# A minibinder against a PTS EIIA type-2 domain

The binder covers a surface of helices and loops on a PTS EIIA type-2 domain-containing protein from Gammaproteobacteria, where nonpolar side chains lie among polar and charged ones. The structures and outcomes here are all computed, and nothing has been measured.

Target sequence: MSQKMITELTNVNLIKGNLQANNKKEVFEELAQMLFENNRVSSKEAFLTDIEAREALSVTSMDGIAYPHAKSKAVTEPAIAVGVKREGIEYGDEEGVKPTVFFMIASPDNGADHHIYVLQELFGKFSEEFIEDIHNAKDENQILNILINS

Starting binder, 94 residues: SAEAVKELRRKLEKVRDRRRAKGKSSISPALLAPELLKLERKAKTEEEKEVAKIAVEYILKKYGIPSGKPSSAGATISVDYLPNVIDDAVAASQ

Predicted starting complex, target first:
């Protein structure tokens, strides 16, 4: 079940309910730092290079949520880093919407496109209610519970 | 429905045109599938949503995503074909 995949890919140490970042590059750096500190990527800089290369092909945002993702040789274990910035970040969205919830998806560079199924599961959860619940969460445990239960 | 197919074709024509404007003649399945998922999520009617879902499943099956094998790693799709994805996906679902 897709719910078990999300549970295996993130945890409270990979969730930051109040990002310090003030722009798109800083969001990428803050989330990648979390992945590095939690041993999911072997090089923050190499992973960020792959994230930027993928993002240059098309902007990864929709309806107030961003999903930066990459397959990278720097990824040692697949993971999702989650961040929240309630003020919104200028992201280059085609409709001009500033995302407030961020899912950075790190995938090993092993030929498979498993991140597509992660995106399919995540897109199935996206709604105004989902975003509002996350904005109202009091801590990272509540954010995790929303992800598991939605 | 014929109207849902027409609308999704039009949206894929926009993806084609954006790729062409960047000098790209093709798109990988790994880049196309997220675009189709976005179309499914943003669909305005249940008929459009269902057609987009069929298109997502068609592309995932056709290109072996998520087999775990690298068979789809080098595959590319002509941007000229993009609107036809909808027609072929519907035909395959019947």
């Amino acid at each position: 079940m897709s719910q078990k995949m999300i549970t295996e890919l993130t945890n409270v140490n990979l969730i930051k309910g109040n990002l310090q970042a003030n722009n798109k590059k800083e969001v990428f750096e803050e989330l990648a730092q979390m992945l590095f500190e939690n041993n999911r990527v072997s090089s923050k800089e190499a992973f960020l290079t792959d994230i930027e290369a993928r993002e240059a092909l098309s902007v990864t945002s929709m309806d107030g949520i961003a999903y930066p993702h990459a397959k990278s040789k720097a990824v040692t274990e697949p993971a999702i880093a989650v961040g929240v910035k309630r003020e919104g970040i200028e992201y280059g969205d085609e409709e001009g919407v500033k995302p407030t919830v961020f899912f950075m998806i790190a995938s090993p560079d092993n030929g498979a496109d498993h991140h597509i199924y992660v995106l399919q599961e995540l897109f199935g959860k996206f709604s105004e209610e989902f975003i509002e619940d996350i904005h109202n969460a009091k801590d990272e445990n509540q954010i995790l519970n929303i992800l598991i239960n939605s | 429905s014929a109207e849902a197919v027409k609308e999704l074709r039009r949206k894929l024509e926009k993806v084609r045109d954006r790729r062409r404007a960047k000098g790209k003649s093709s798109i990988s399945p790994a880049l196309l599938a997220p675009e189709l998922l976005k179309l499914e999520r943003k669909a305005k009617t249940e008929e459009e949503k269902e057609v987009a879902k069929i298109a997502v499943e068609y592309i995932l099956k056709k290109y072996g995503i998520p087999s775990g094998k690298p068979s789809s790693a080098g595959a590319t799709i002509s941007v000229d074909y993009l609107p036809n994805v909808i027609d072929d996906a519907v035909a395959a679902s019947q």

At the start, the binder's helix 2 lies across target L57, M62, I116, L119 and F123, while helix 3 and the following loop meet target I116 and Y117. Each trial is compared with the parent, the best design so far. Residues belong to the binder unless marked as the target's.

## Helix 2, helix 3 and the following loop

Trial 1 makes K69A, and the variant ranks about level with the parent for predicted binding. Both lysine and alanine at this loop position only graze target G111, so the long, charged side chain seems to add little. The parent stays.

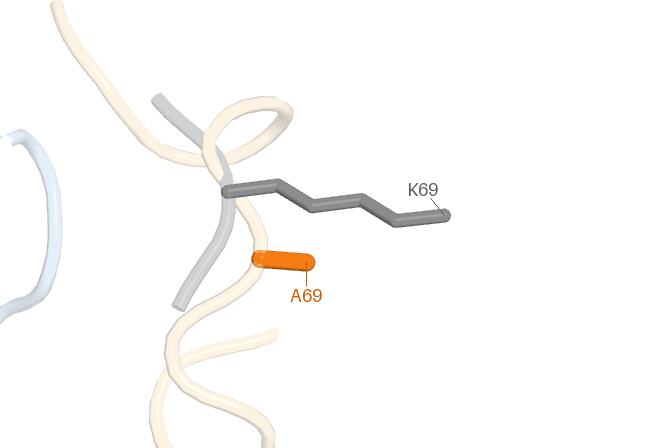
K69A, with the old side chain gray and the new one orange; target residues, blue in close-ups, are too distant to be drawn here. Here and below, any dashes link polar atoms that lie close in one sampled model; only those that persist from model to model count as bonds in the text.

In trial 2, L37W, R41I and I65F together appear detrimental to predicted binding and are dropped. In the parent's helix 2, L37 rests against target L119, Q120 and F123, and R41 hydrogen-bonds to the backbone of target F123 and F126. I65, in the loop, meets target I116. The variant cannot be placed reliably. Larger rings may crowd the interface, and an isoleucine side chain cannot hydrogen-bond, but these effects are not separated.

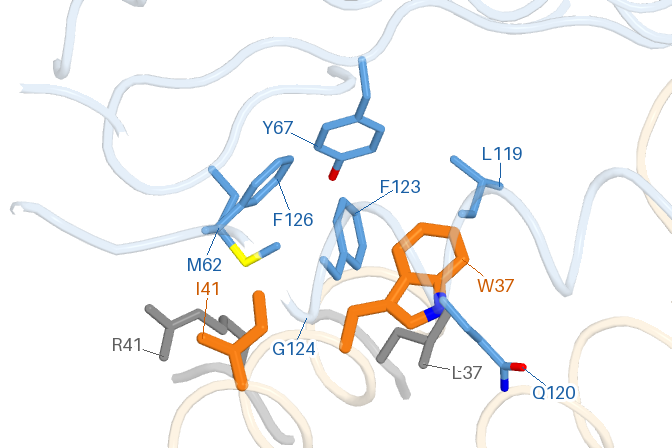
L37W and R41I among target residues including M62, L119, Q120, F123 and F126.

Under E35K, trial 3, modelled binding is impaired, so the glutamate stays. E35 in helix 2 only brushes target S58, and the variant's placement is uncertain. Reversing the charge may matter, but so faint a contact does not explain the loss.

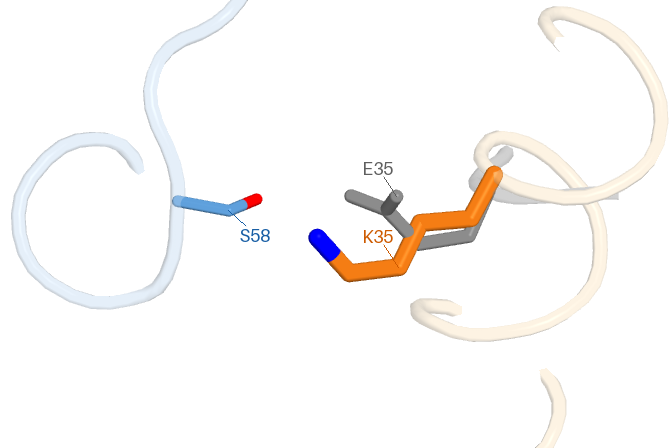
E35K near target S58, with the variant laid onto the parent's pose.

Trial 4 pairs R41H with S67P, ranks higher for predicted binding and becomes the parent. The more compact H41 still lies against target M62 and F126 and keeps the hydrogen bond to the backbone of target F123. P67 settles on target Y117, where serine has no steady contact, and may also stiffen the loop. Either change could account for the gain.

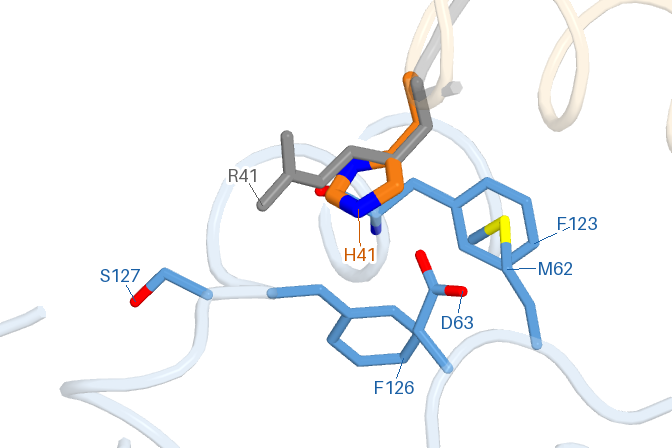
R41H with target M62, D63, F123, F126 and S127.

In trial 5, P66I appears inconsequential for predicted binding and is not kept. Either loop residue only skims target Y117. Nearby shifts may cancel out: I65 takes over from L60 against target I116, and S71 gains a hydrogen bond to target D113.

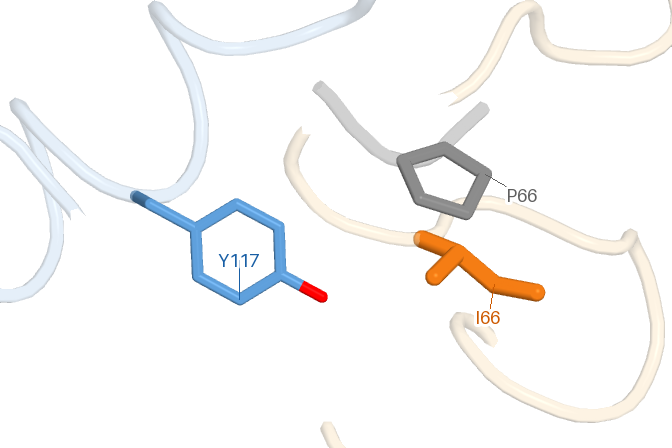
P66I beside target Y117.

With K42N, L60K and S71N in trial 6, computed binding is severely impaired, and the parent stands. In the parent, K42 of helix 2 forms salt bridges with target D63 and E95, L60 of helix 3 covers target I116 and Y117, and S71 grazes target G111. The variant has no dependable pose. Losing a positive charge beside two acids is a plausible cause, though this trial does not isolate it.

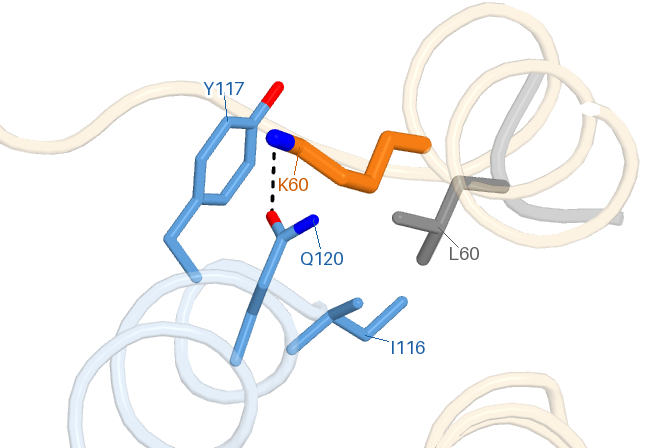
L60K with target I116, Y117 and Q120.

## Helix 1, the loops and the middle of helix 2

Trial 7, R19F, ranks far above the parent for predicted binding and is carried forward. This helix 1 position touches target L57 only lightly before and after, while I65 gains packing against target I116. A nonpolar ring may suit the nearby leucine better than a charge does, but the contacts do not explain so large an effect.

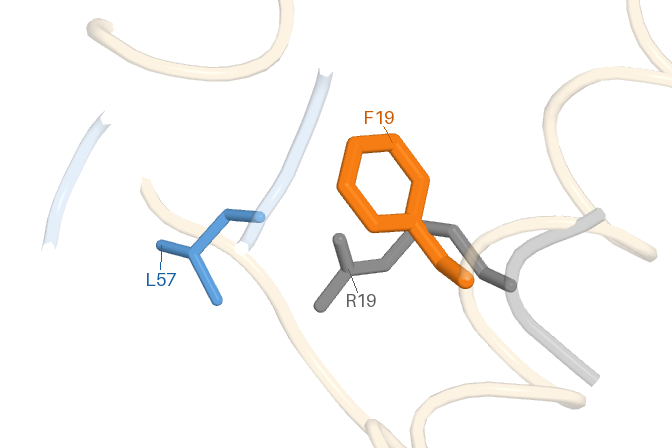
R19F beside target L57.

In trial 8, S71Q appears to make little difference to predicted binding, and serine is retained. S71 hydrogen-bonds to target G111 and D113, whereas glutamine has no lasting contact. The loop finds other partners, with I65 moving from target I116 and Y117 to target A112 and P67 meeting target H114, which may compensate.

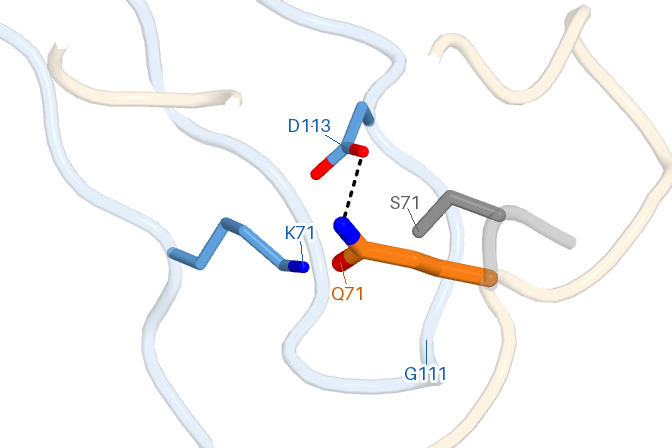
S71Q in the binder, with target K71, G111 and D113.

Under P34W and K38T, trial 9, modelled binding is impaired and neither change is kept. In helix 2, P34 touches target L119, while tryptophan also reaches target T60, Y67, H69 and F123 and hydrogen-bonds to target S58. The short T38, however, largely gives up lysine's packing against target M62 and F123, and K42 loses its salt bridge to target D63. These losses may outweigh the ring's wider reach.

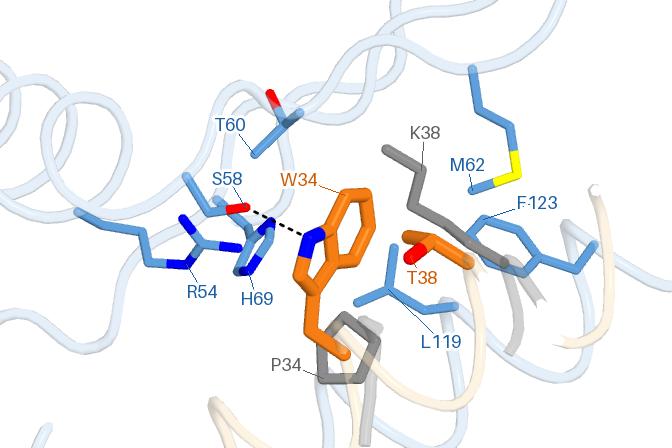
P34W and K38T with target residues including S58, M62, H69, L119 and F123.

Trial 10 combines R18T and F19Y, ranks below the parent for predicted binding and is set aside. Threonine loses the salt bridge from R18 to target E94. Tyrosine only brushes target L57 and S58, and I65 leaves target Y117. The missing charge pair is a likely cost, though the added hydroxyl could contribute.

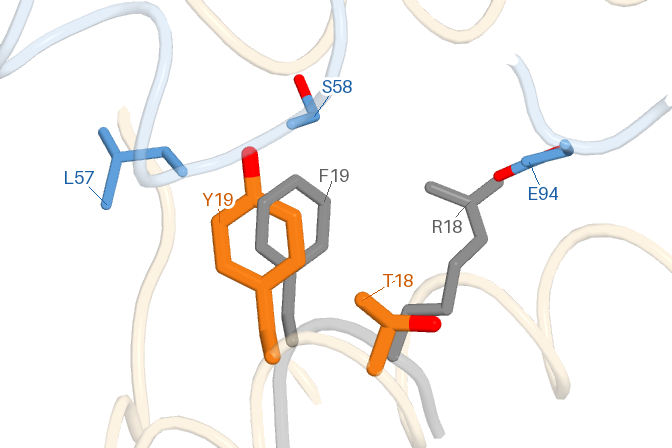
R18T and F19Y with target L57, S58 and E94.

In trial 11, K24I appears beneficial to predicted binding and joins the parent. Lysine, in the loop after helix 1, has no steady partner on the target. Isoleucine lightly touches target L57, and F19 now rests on target S58, although I65 loses target I116. Less polar surroundings for the target's leucine may explain the gain.

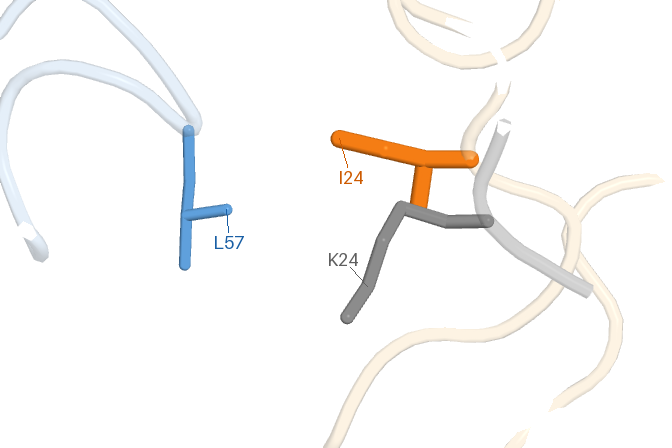
K24I beside target L57.

## The central contacts and their flanks

With P34E, L60K and P66E in trial 12, computed binding is improved, and all three are carried forward. E34 keeps proline's packing against target I116 and L119, and adds a salt bridge to target R54 and a hydrogen bond to target H69. K60 lies along target Y117, as leucine does, and also hydrogen-bonds to target Q120. Position 66 still only skims target Y117. The new polar pairings probably help, but no change is tested alone. L60K, also present in trial 6, is evidently tolerated in this setting.

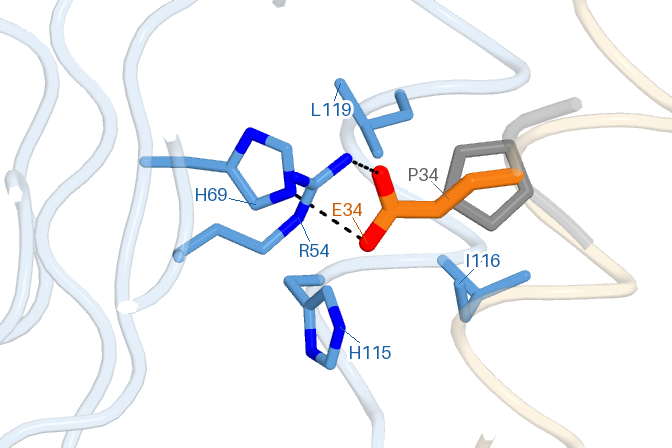
P34E with target R54, H69, H115, I116 and L119.

Trial 13, F19L, ranks about equal to the parent for predicted binding, so F19 stays. Phenylalanine packs against target L57 and S58, whereas leucine only grazes the former, and K22 loses its packing there too. Taken with trial 7, this suggests that nonpolar character matters more at position 19 than the ring does.

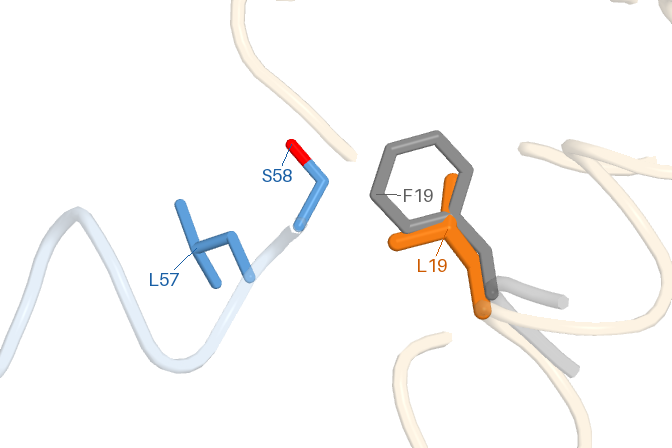
F19L with target L57 and S58.

In trial 14, K38M and K60M appear detrimental to predicted binding, and both lysines are retained. The methionines keep the packing against target M62 and Y117, but the hydrogen bonds from K38 to the backbone of target S61 and from K60 to target Q120 disappear. H41 also loses its bond to target F123. The amino group of at least one lysine therefore seems useful.

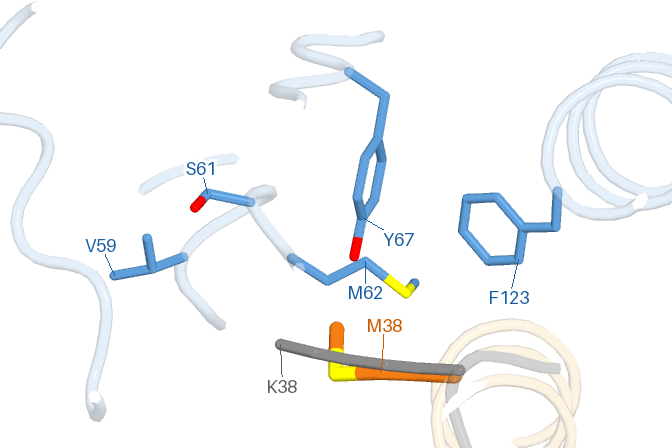
K38M with target V59, S61, M62, Y67 and F123.

Under P67S, trial 15, modelled binding is preserved and the parent is unchanged. Proline rests on target S2 and Y117, while serine makes only glancing contact with the tyrosine. That packing seems dispensable, which hints that R41H drives the gain in trial 4, although the background differs.

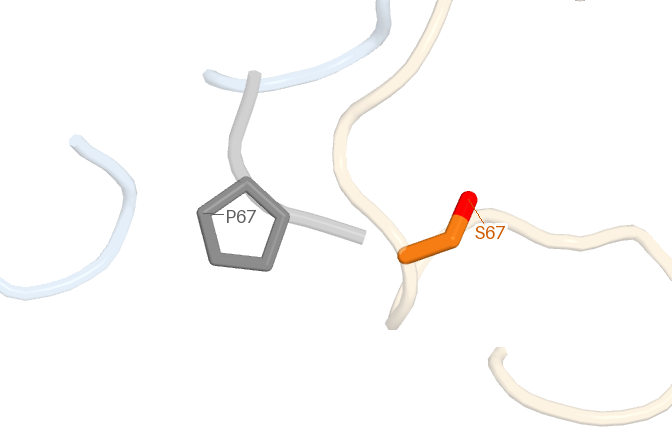
P67S, with the parent laid onto the variant's pose and no target residue near enough to draw.

Trial 16 combines L31D, K38R and P67S, ranks about level with the parent for predicted binding and is not adopted. In helix 2, D31 meets target L57 as leucine does. R38 keeps the bond to the backbone of target S61 and adds one to target Y67, while S67 again loosens the loop's packing. Arginine plausibly does lysine's job, though opposing effects could be hidden.

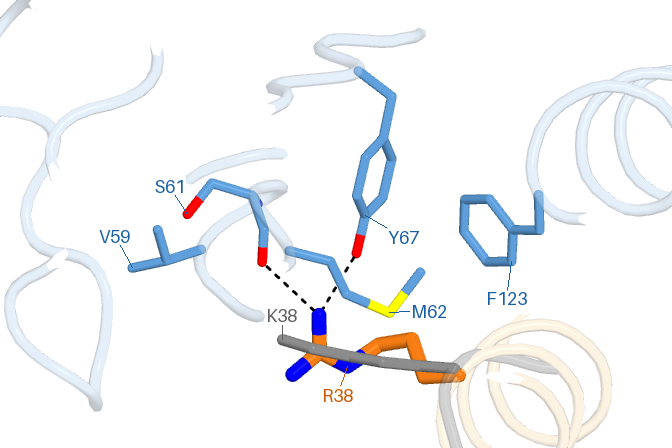
K38R with target V59, S61, M62, Y67 and F123.

## The whole interface

The best design comes from trial 12 and ranks far above the start for predicted binding, with a confidently modelled interface. It carries R19F, K24I, P34E, R41H, L60K, P66E and S67P.

Final sequence: SAEAVKELRRKLEKVRDRFRAKGISSISPALLAEELLKLEHKAKTEEEKEVAKIAVEYIKKKYGIEPGKPSSAGATISVDYLPNVIDDAVAASQ

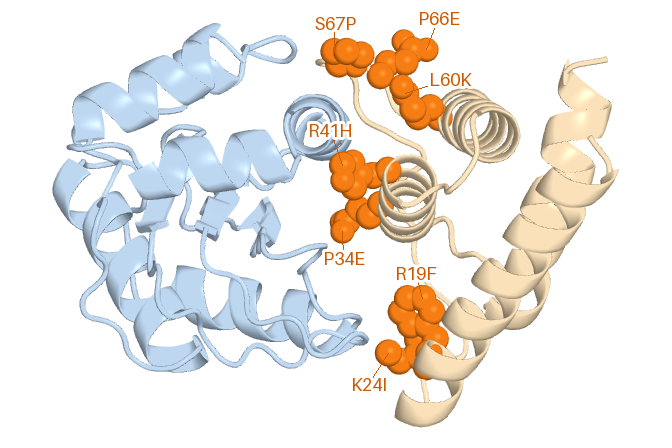
The final complex, with the target pale blue, the binder pale orange and side chains that differ from the start as orange spheres.

The predictions favor an interface carried by helix 2, with side chains that both pack and pair with polar groups. These are glutamate at 34 for target R54 and H69, lysine or perhaps arginine at 38 for target S61 and M62, histidine at 41 for target F123 and F126, and lysine at 42 for target D63 and E95. On the flanks, they favor nonpolar residues at 19 and 24 near target L57, and probably arginine at 18 for target E94 and lysine at 60 for target Y117 and Q120. Loop positions 66, 67, 69 and 71 tolerate the single changes tried.

The predictions argue against lysine at 35 and positive charges at 19 and 24. Less certainly, since the evidence comes from combined changes, they also argue against tryptophan at 34 or 37 and against removing the positive charges at 18, 38 and 42.